# Designing a minibinder against a Wenxinia DUF3775 protein

A tryptophan is the landmark of this site on the DUF3775 domain-containing protein from Wenxinia. It lies on a helix, with a tyrosine, an arginine and loops bearing acidic residues nearby. None of these binders has been made or assayed, so all structures and outcomes are computed.

Target sequence: MIGIATWKVLEVIELGHELDAAESDFDDYVENLTEDEQAALVALMWVGRGSFDSDDWEDALNTAMTEASHPTAEYLKGTPHFADHLESGLDEMGLSEADDEDEEEDDLLATGDEDEE

Starting binder, 67 residues: PSRAEEAMMLARRAARRGLLSEKELRRIEDIVLYILVGAEASEERARRAEEYFRRLGERLKEIERRR

Modelled complex:
């Protein structure tokens, strides 16, 4: 688990796309999350924008926890396209709704039968 | 020019010279901004930010010297 429930991330994303009308709601929502949840949002955004890979999740989360900044809402809003990055982060972590079924293409090396040496 | 601005200038220069990957530069940019936002929250955070940027700057200068 990434330290924050996926539905909470989706709420942040929704509010983040509507900042013109919902900025105070966004600020309140994010700042009322726990410190752990706020750090998870930051780390997820970093994964989504390519600063960390999903394999680096523990490093991203530990960095966000160690360097925790307040207010978290201001940090997110200061990052261009942060809501899209959060969405991409969910995809990278395998937590988004599947948009297509995972085709079991584990034959990647099964076709390497060209020799037996 | 703040220590943060100086550190970012050094990081971008290192990346242009191929001493940092695009991913590493992006990671530094993200962390620097995160720390800067936190530095406005308290004097203790501001002191941590200054030390972080000092160490980052020294690390970047060392990377360029070691070539």
């Amino acid at each position: 688990m990434i330290g924050i429930a996926t539905w909470k991330v989706l709420e942040v994303i929704e509010l983040g796309h509507e900042l013109d009308a919902a900025e105070s709601d966004f600020d309140d929502y994010v700042e009322n999350l726990t410190e752990d949840e706020q750090a998870a949002l930051v780390a997820l955004m970093w994964v989504g924008r390519g600063s960390f890979d999903s394999d680096d999740w523990e490093d991203a989360l530990n960095t966000a926890m160690t360097e925790a900044s307040h207010p978290t809402a201001e940090y997110l809003k200061g990052t261009p396209h942060f809501a899209d990055h959060l969405e991409s982060g969910l995809d990278e972590m395998g937590l988004s709704e599947a948009d297509d079924e995972d085709e079991e293409e584990d034959d990647l090396l099964a076709t390497g039968d060209e020799d037996e040496e | 020019p703040s220590r943060a601005e100086e550190a970012m200038m050094l990081a971008r220069r290192a990346a242009r010279r191929g001493l940092l990957s695009e991913k590493e530069l992006r990671r530094i940019e993200d962390i620097v901004l995160y720390i800067l936002v936190g530095a406005e929250a308290s004097e203790e955070r501001a002191r941590r930010a200054e030390e972080y940027f000092r160490r980052l700057g020294e690390r970047l200068k060392e990377i360029e010297r070691r070539r």

The binder docks mainly through its second helix. Its Tyr34 lies against the target's Val42, Trp46 and Tyr75, while its Asp30 pairs with target Arg49. Each variant is compared with the reference, the best design so far, which is initially the starting binder.

## 1. Binder position 27

Alanine in place of Arg27 leaves predicted affinity about unchanged. On the second helix, arginine hydrogen-bonds to the backbone of target Ser51 and forms a salt bridge with Asp56. Alanine just rests against target Ser51 and Phe52, so those polar links seem dispensable here. The reference keeps arginine.

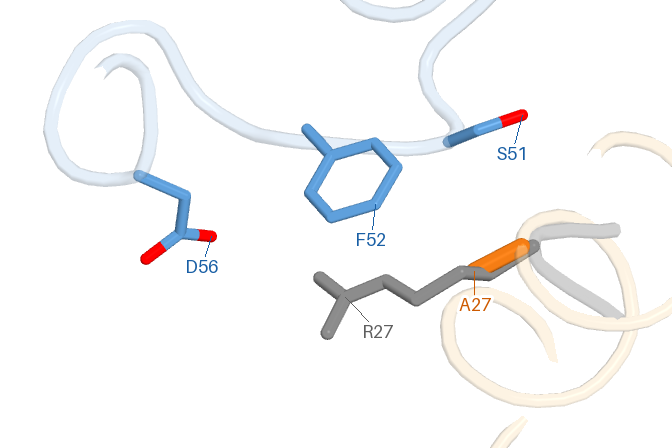
Alanine in place of Arg27 near target Ser51, Phe52 and Asp56, with the old side chain gray, the new one orange and target residues blue. Throughout, dashed lines are the polar contacts of just the one model drawn; the text counts only contacts that most of the models share.

## 2. Binder position 33

Arginine in place of Leu33 is predicted to strengthen binding. Leucine, midway along the second helix, touches only target Tyr75. Arginine keeps that contact and hydrogen-bonds to the Tyr75 backbone and to Thr79, probably because its long chain carries donors to acceptors farther away. This becomes the reference.

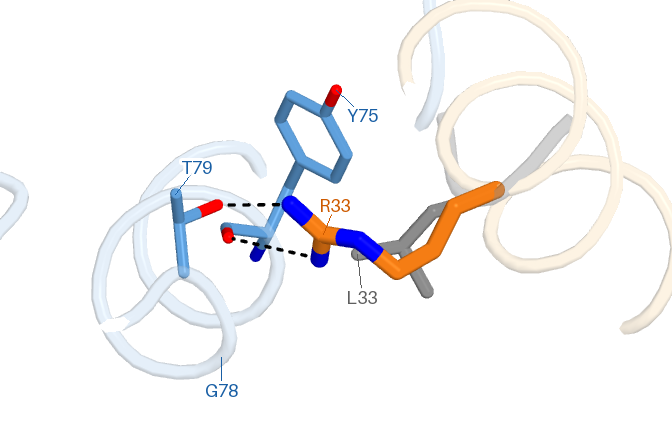
Arginine in place of Leu33, with target Tyr75, Gly78 and Thr79.

## 3. Binder positions 35 and 45

Histidine in place of Ile35, together with alanine in place of Arg45, ranks better. Histidine adds a hydrogen bond to target Glu67, which isoleucine only leans on. On the third helix, alanine gives up arginine's bond to the backbone of target Ala68. Neither replacement can take the credit alone, and both carry forward.

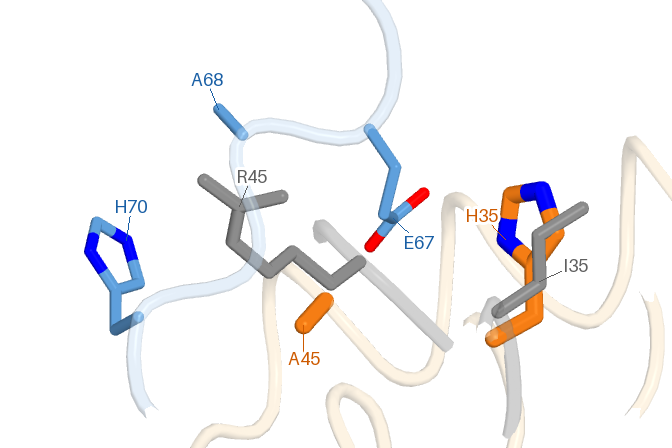
Histidine in place of Ile35 and alanine in place of Arg45, with target Glu67, Ala68 and His70.

## 4. Binder positions 37 and 45

With tryptophan in place of Val37 and histidine in place of Ala45, predicted affinity is much lower. Position 37 trades target Pro71 for Glu74, while His45 bonds to the backbone of target Ala68. Binder Arg33 loses its bond to the Tyr75 backbone. The bulky indole may disturb the fit, but blame cannot be separated. Both are dropped.

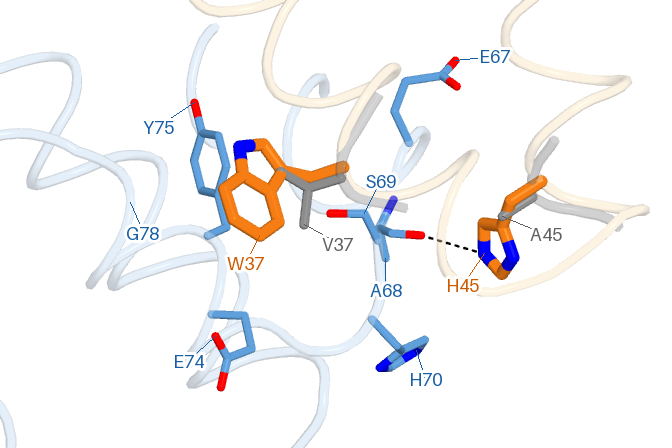
Tryptophan in place of Val37 and histidine in place of Ala45, with target residues including Ala68, Glu74 and Tyr75.

## 5. Binder position 33

Leucine in place of Arg33 ranks worse. The reference arginine hydrogen-bonds to target Thr79 and the backbones of Tyr75 and Gly78, whereas leucine only touches Tyr75. This reversal supports the value of those bonds, and arginine stays.

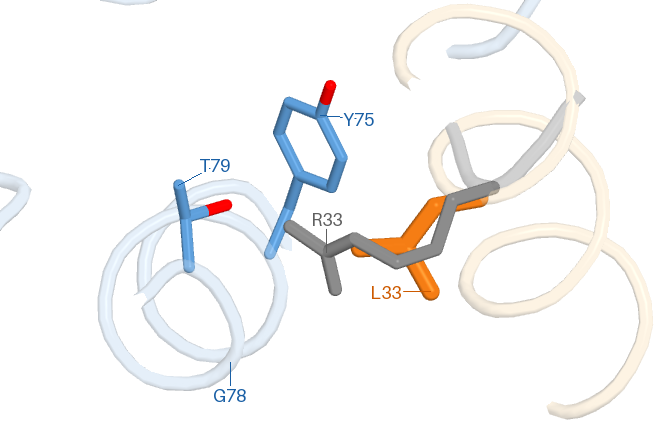
Leucine in place of Arg33, with target Tyr75, Gly78 and Thr79.

## 6. Binder position 35

Phenylalanine in place of His35 is predicted to be harmless, though no improvement. It touches target Glu67 without histidine's hydrogen bond, while binder Tyr34 and Val37 gain contact with target His70. Either these changes cancel or the bond matters little. Histidine stays.

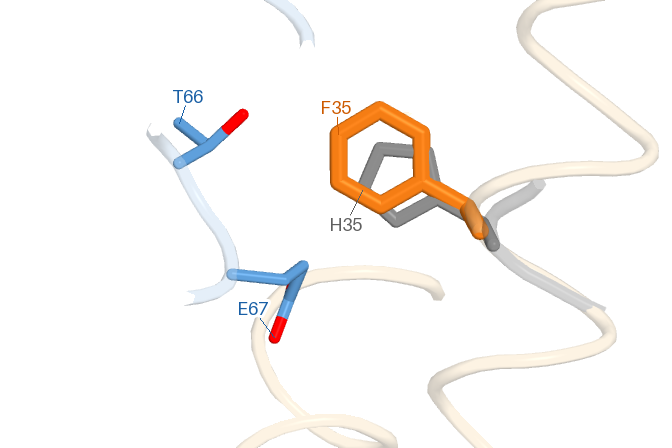
Phenylalanine in place of His35, with target Thr66 and Glu67.

## 7. Binder position 33

Glutamate in place of Arg33 is predicted to weaken binding sharply. It still touches target Tyr75, but loses the hydrogen bonds to that residue, Gly78 and Thr79. A carboxylate cannot donate to backbone carbonyls, and this acidic target probably repels its charge. The variant is discarded.

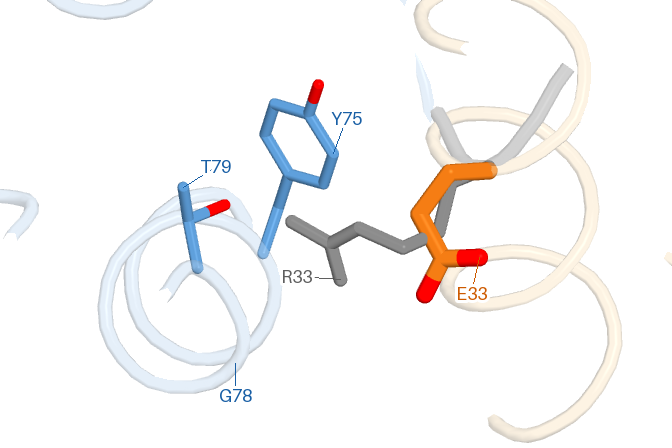
Glutamate in place of Arg33, with target Tyr75, Gly78 and Thr79.

## 8. Binder position 27

Predicted affinity is lower with glutamine in place of Arg27, so arginine remains. Glutamine preserves the contacts with target Ser51 and Phe52 but not the Asp56 salt bridge. Alanine lost that bridge without penalty in an earlier reference, so charge is an incomplete explanation. Binder Ile31 and Ala41 also lose contact with target Trp46 and Pro71, respectively.

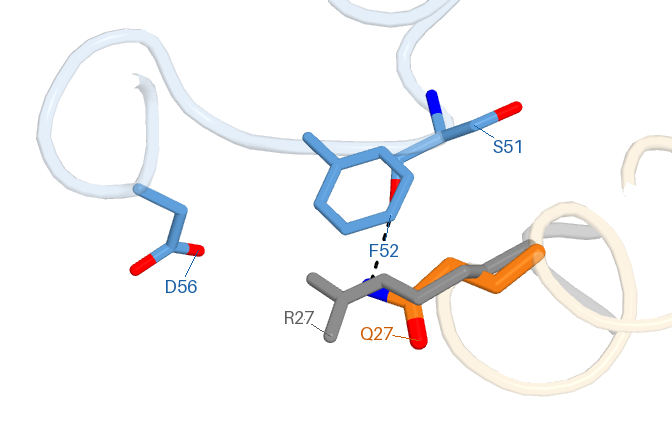
Glutamine in place of Arg27, with target Ser51, Phe52 and Asp56.

## 9. Binder position 38

Alanine in place of Gly38 is predicted to be helpful. Glycine, late in the second helix, only grazes target Ser69 and Pro71, whereas alanine sits against Glu67. Binder Tyr34 gains hydrogen bonds with target Glu67 and His70, although His35 lets go of Glu67. The methyl group plausibly fills a gap and steadies the helix. This is the new reference.

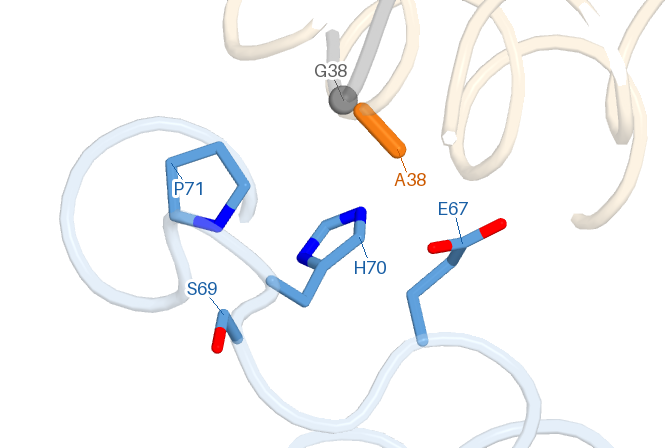
Alanine in place of Gly38, with target Glu67, Ser69, His70 and Pro71.

## 10. Binder position 27

Valine in place of Arg27 ranks far worse and is rejected. It keeps target Phe52 but loses Ser51 and Asp56, and binder Arg33 ends up near the like charge of target Arg49. Since alanine was tolerated earlier, valine's branched shape, less suited to a helix, may contribute.

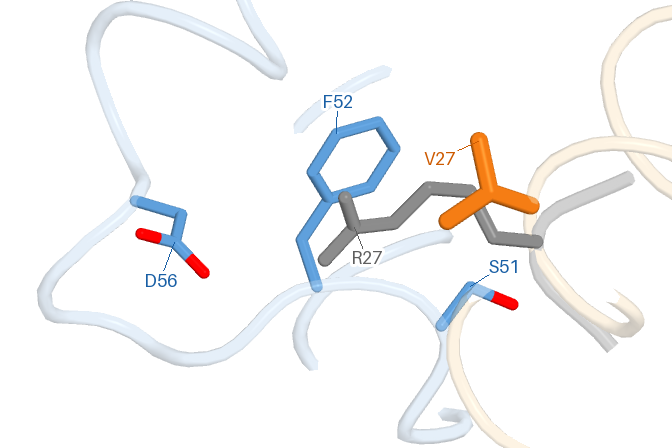
Valine in place of Arg27, with target Ser51, Phe52 and Asp56.

## 11. Binder position 41

Serine in place of Ala41 is predicted to be harmful. Alanine, near the end of the second helix, nestles against target Pro71; serine hardly meets it, and binder Tyr34 loses its bonds with target Glu67 and His70. A methyl likely suits the nonpolar proline ring better than a hydroxyl. Alanine is retained.

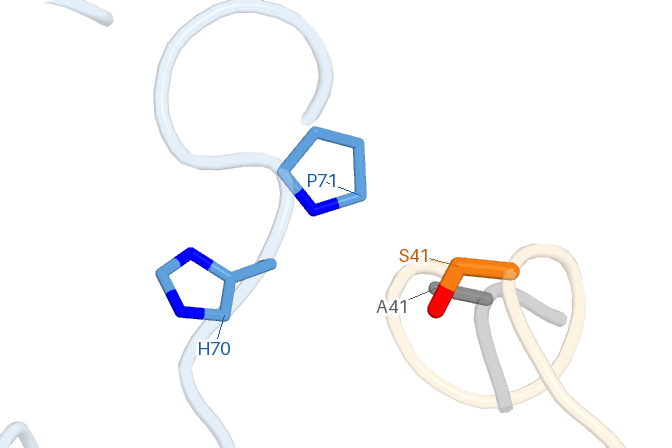
Serine in place of Ala41, with target His70 and Pro71.

## 12. Binder position 33

Asparagine in place of Arg33 gives much lower predicted affinity. It scarcely reaches target Tyr75 and loses Gly78 and Thr79. Its amide can donate hydrogen bonds, but the side chain appears too short to deliver them. The reference stands.

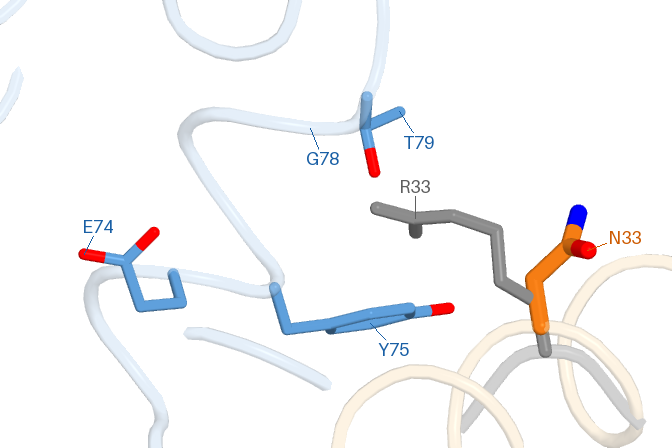
Asparagine in place of Arg33, with target Glu74, Tyr75, Gly78 and Thr79.

## 13. Binder position 23

Isoleucine in place of Lys23 ranks worse. From the start of the second helix, lysine lies against target Phe52 and forms salt bridges with Asp53 and Asp56. Isoleucine only brushes target Gly50 and Ser51, apparently lacking the reach and charge for this acidic loop. Lysine stays.

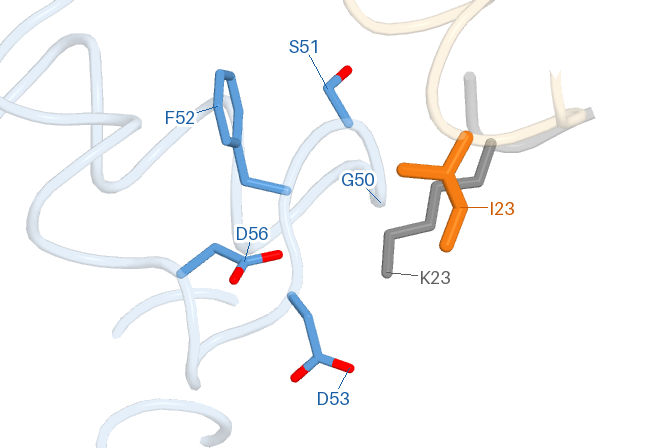
Isoleucine in place of Lys23, with target Gly50, Ser51, Phe52, Asp53 and Asp56.

## 14. Binder position 27

Tryptophan in place of Arg27 ranks far worse and is dropped. Arginine fits along target Ser51, Phe52 and Asp56, but the variant yields no reliable docked structure. The rigid ring may be too bulky, though there are no trustworthy contacts to confirm it.

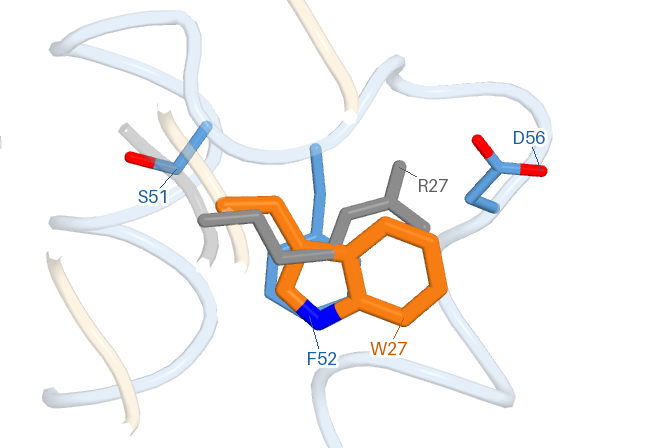
Tryptophan in place of Arg27, with target Ser51, Phe52 and Asp56.

## 15. Binder position 23

Valine in place of Lys23 is predicted to weaken binding. Like isoleucine, it loses target Phe52, Asp53 and Asp56 and merely skims Gly50 and Ser51. The repetition suggests this loop prefers a long, positive side chain, and lysine is kept.

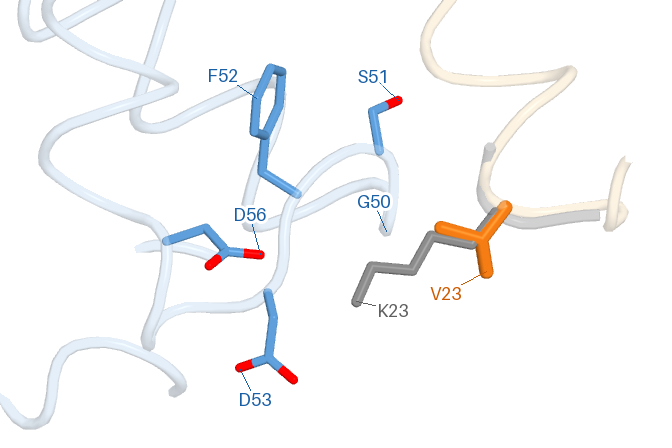
Valine in place of Lys23, with target Gly50, Ser51, Phe52, Asp53 and Asp56.

## 16. Binder position 34

Lysine in place of Tyr34 is predicted to be very harmful. Tyrosine sits among target Val42, Trp46, Ala64, Glu67, His70 and Tyr75, combining packing with hydrogen bonds. With lysine the binder's placement becomes uncertain, probably because a flexible, charged chain cannot fill this largely nonpolar pocket. Tyrosine remains.

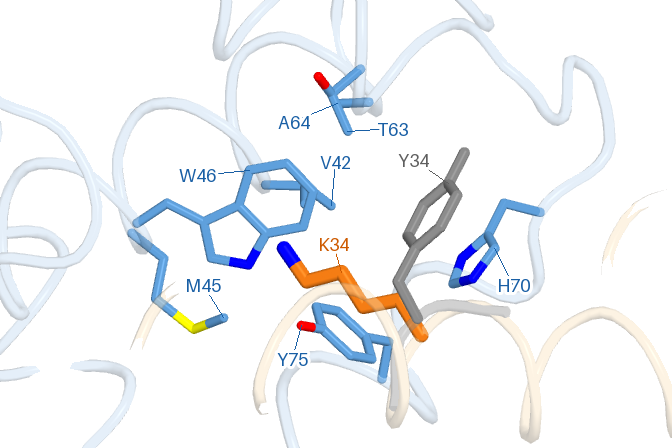
Lysine in place of Tyr34, laid onto the reference pose, with target residues including Val42, Trp46 and Tyr75.

## 17. Binder position 33

Histidine in place of Arg33 lowers predicted affinity and is not adopted. Its ring touches target Tyr75 but misses arginine's bonds to the Tyr75 backbone and Thr79. As with asparagine, polarity without length seems insufficient.

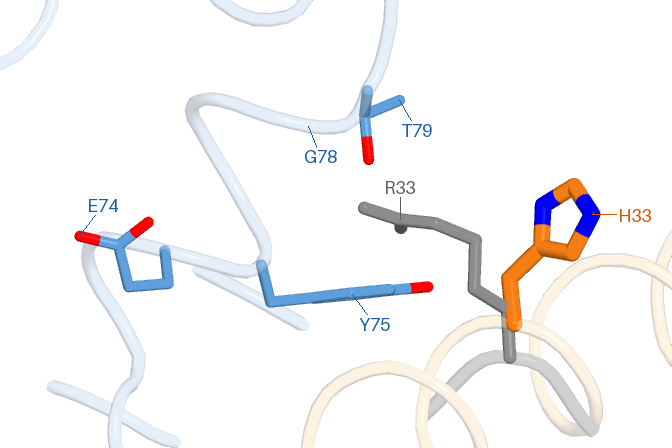
Histidine in place of Arg33, with target Glu74, Tyr75, Gly78 and Thr79.

## 18. Binder position 35

Isoleucine in place of His35 ranks much worse, so histidine stays. Histidine now has only marginal contact with target Thr66 and Glu67, and isoleucine has no stable partner, which hardly explains so large a drop. The effect may be indirect: binder Arg33 loses target Gly78, and binder Tyr34 and Val37 lose links to target His70.

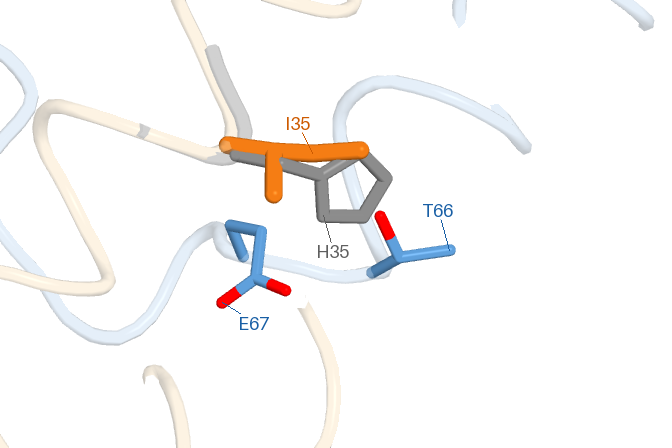
Isoleucine in place of His35, with target Thr66 and Glu67.

## The resulting design

Variant 9 is the best overall, carrying Arg33, His35, Ala38 and Ala45. It ranks far better than the starting binder, and its interface is predicted with confidence.

Final binder: PSRAEEAMMLARRAARRGLLSEKELRRIEDIVRYHLVAAEASEEAARRAEEYFRRLGERLKEIERRR

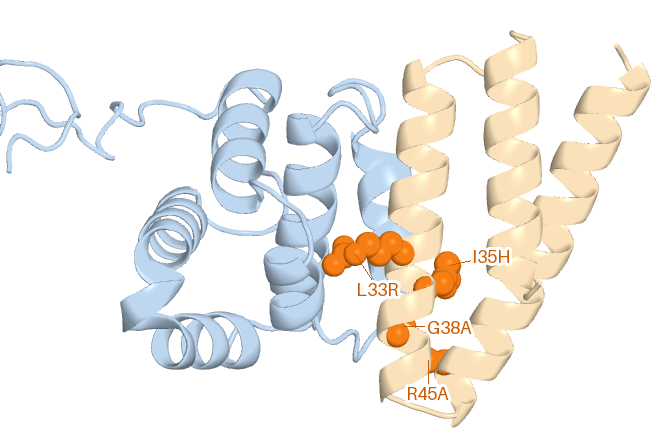
The whole final complex, with the target pale blue, the binder pale orange and side chains that differ from the start as orange spheres.

## What this target wants

The predictions favor an aromatic anchor flanked by long, positive side chains. Binder Tyr34 fills the pocket by target Trp46, and Arg33 reaches target Tyr75, Gly78 and Thr79, outranking every alternative tried. Binder Lys23 and Arg27 face the acidic loop, with better evidence for the charge at 23. Binder Asp30 pairs with target Arg49, and binder Arg48 with target Glu67, though neither was varied.

Near the target stretch from Glu67 to Pro71, the predictions favor small nonpolar residues: alanine at binder positions 38 and 41 and, less certainly, valine at 37. Position 35 accepts histidine or, in an earlier reference, phenylalanine.

They argue against lysine at 34, short or acidic residues at 33, branched hydrophobic residues at 23, glutamine, valine or tryptophan at 27, isoleucine at 35 and serine at 41.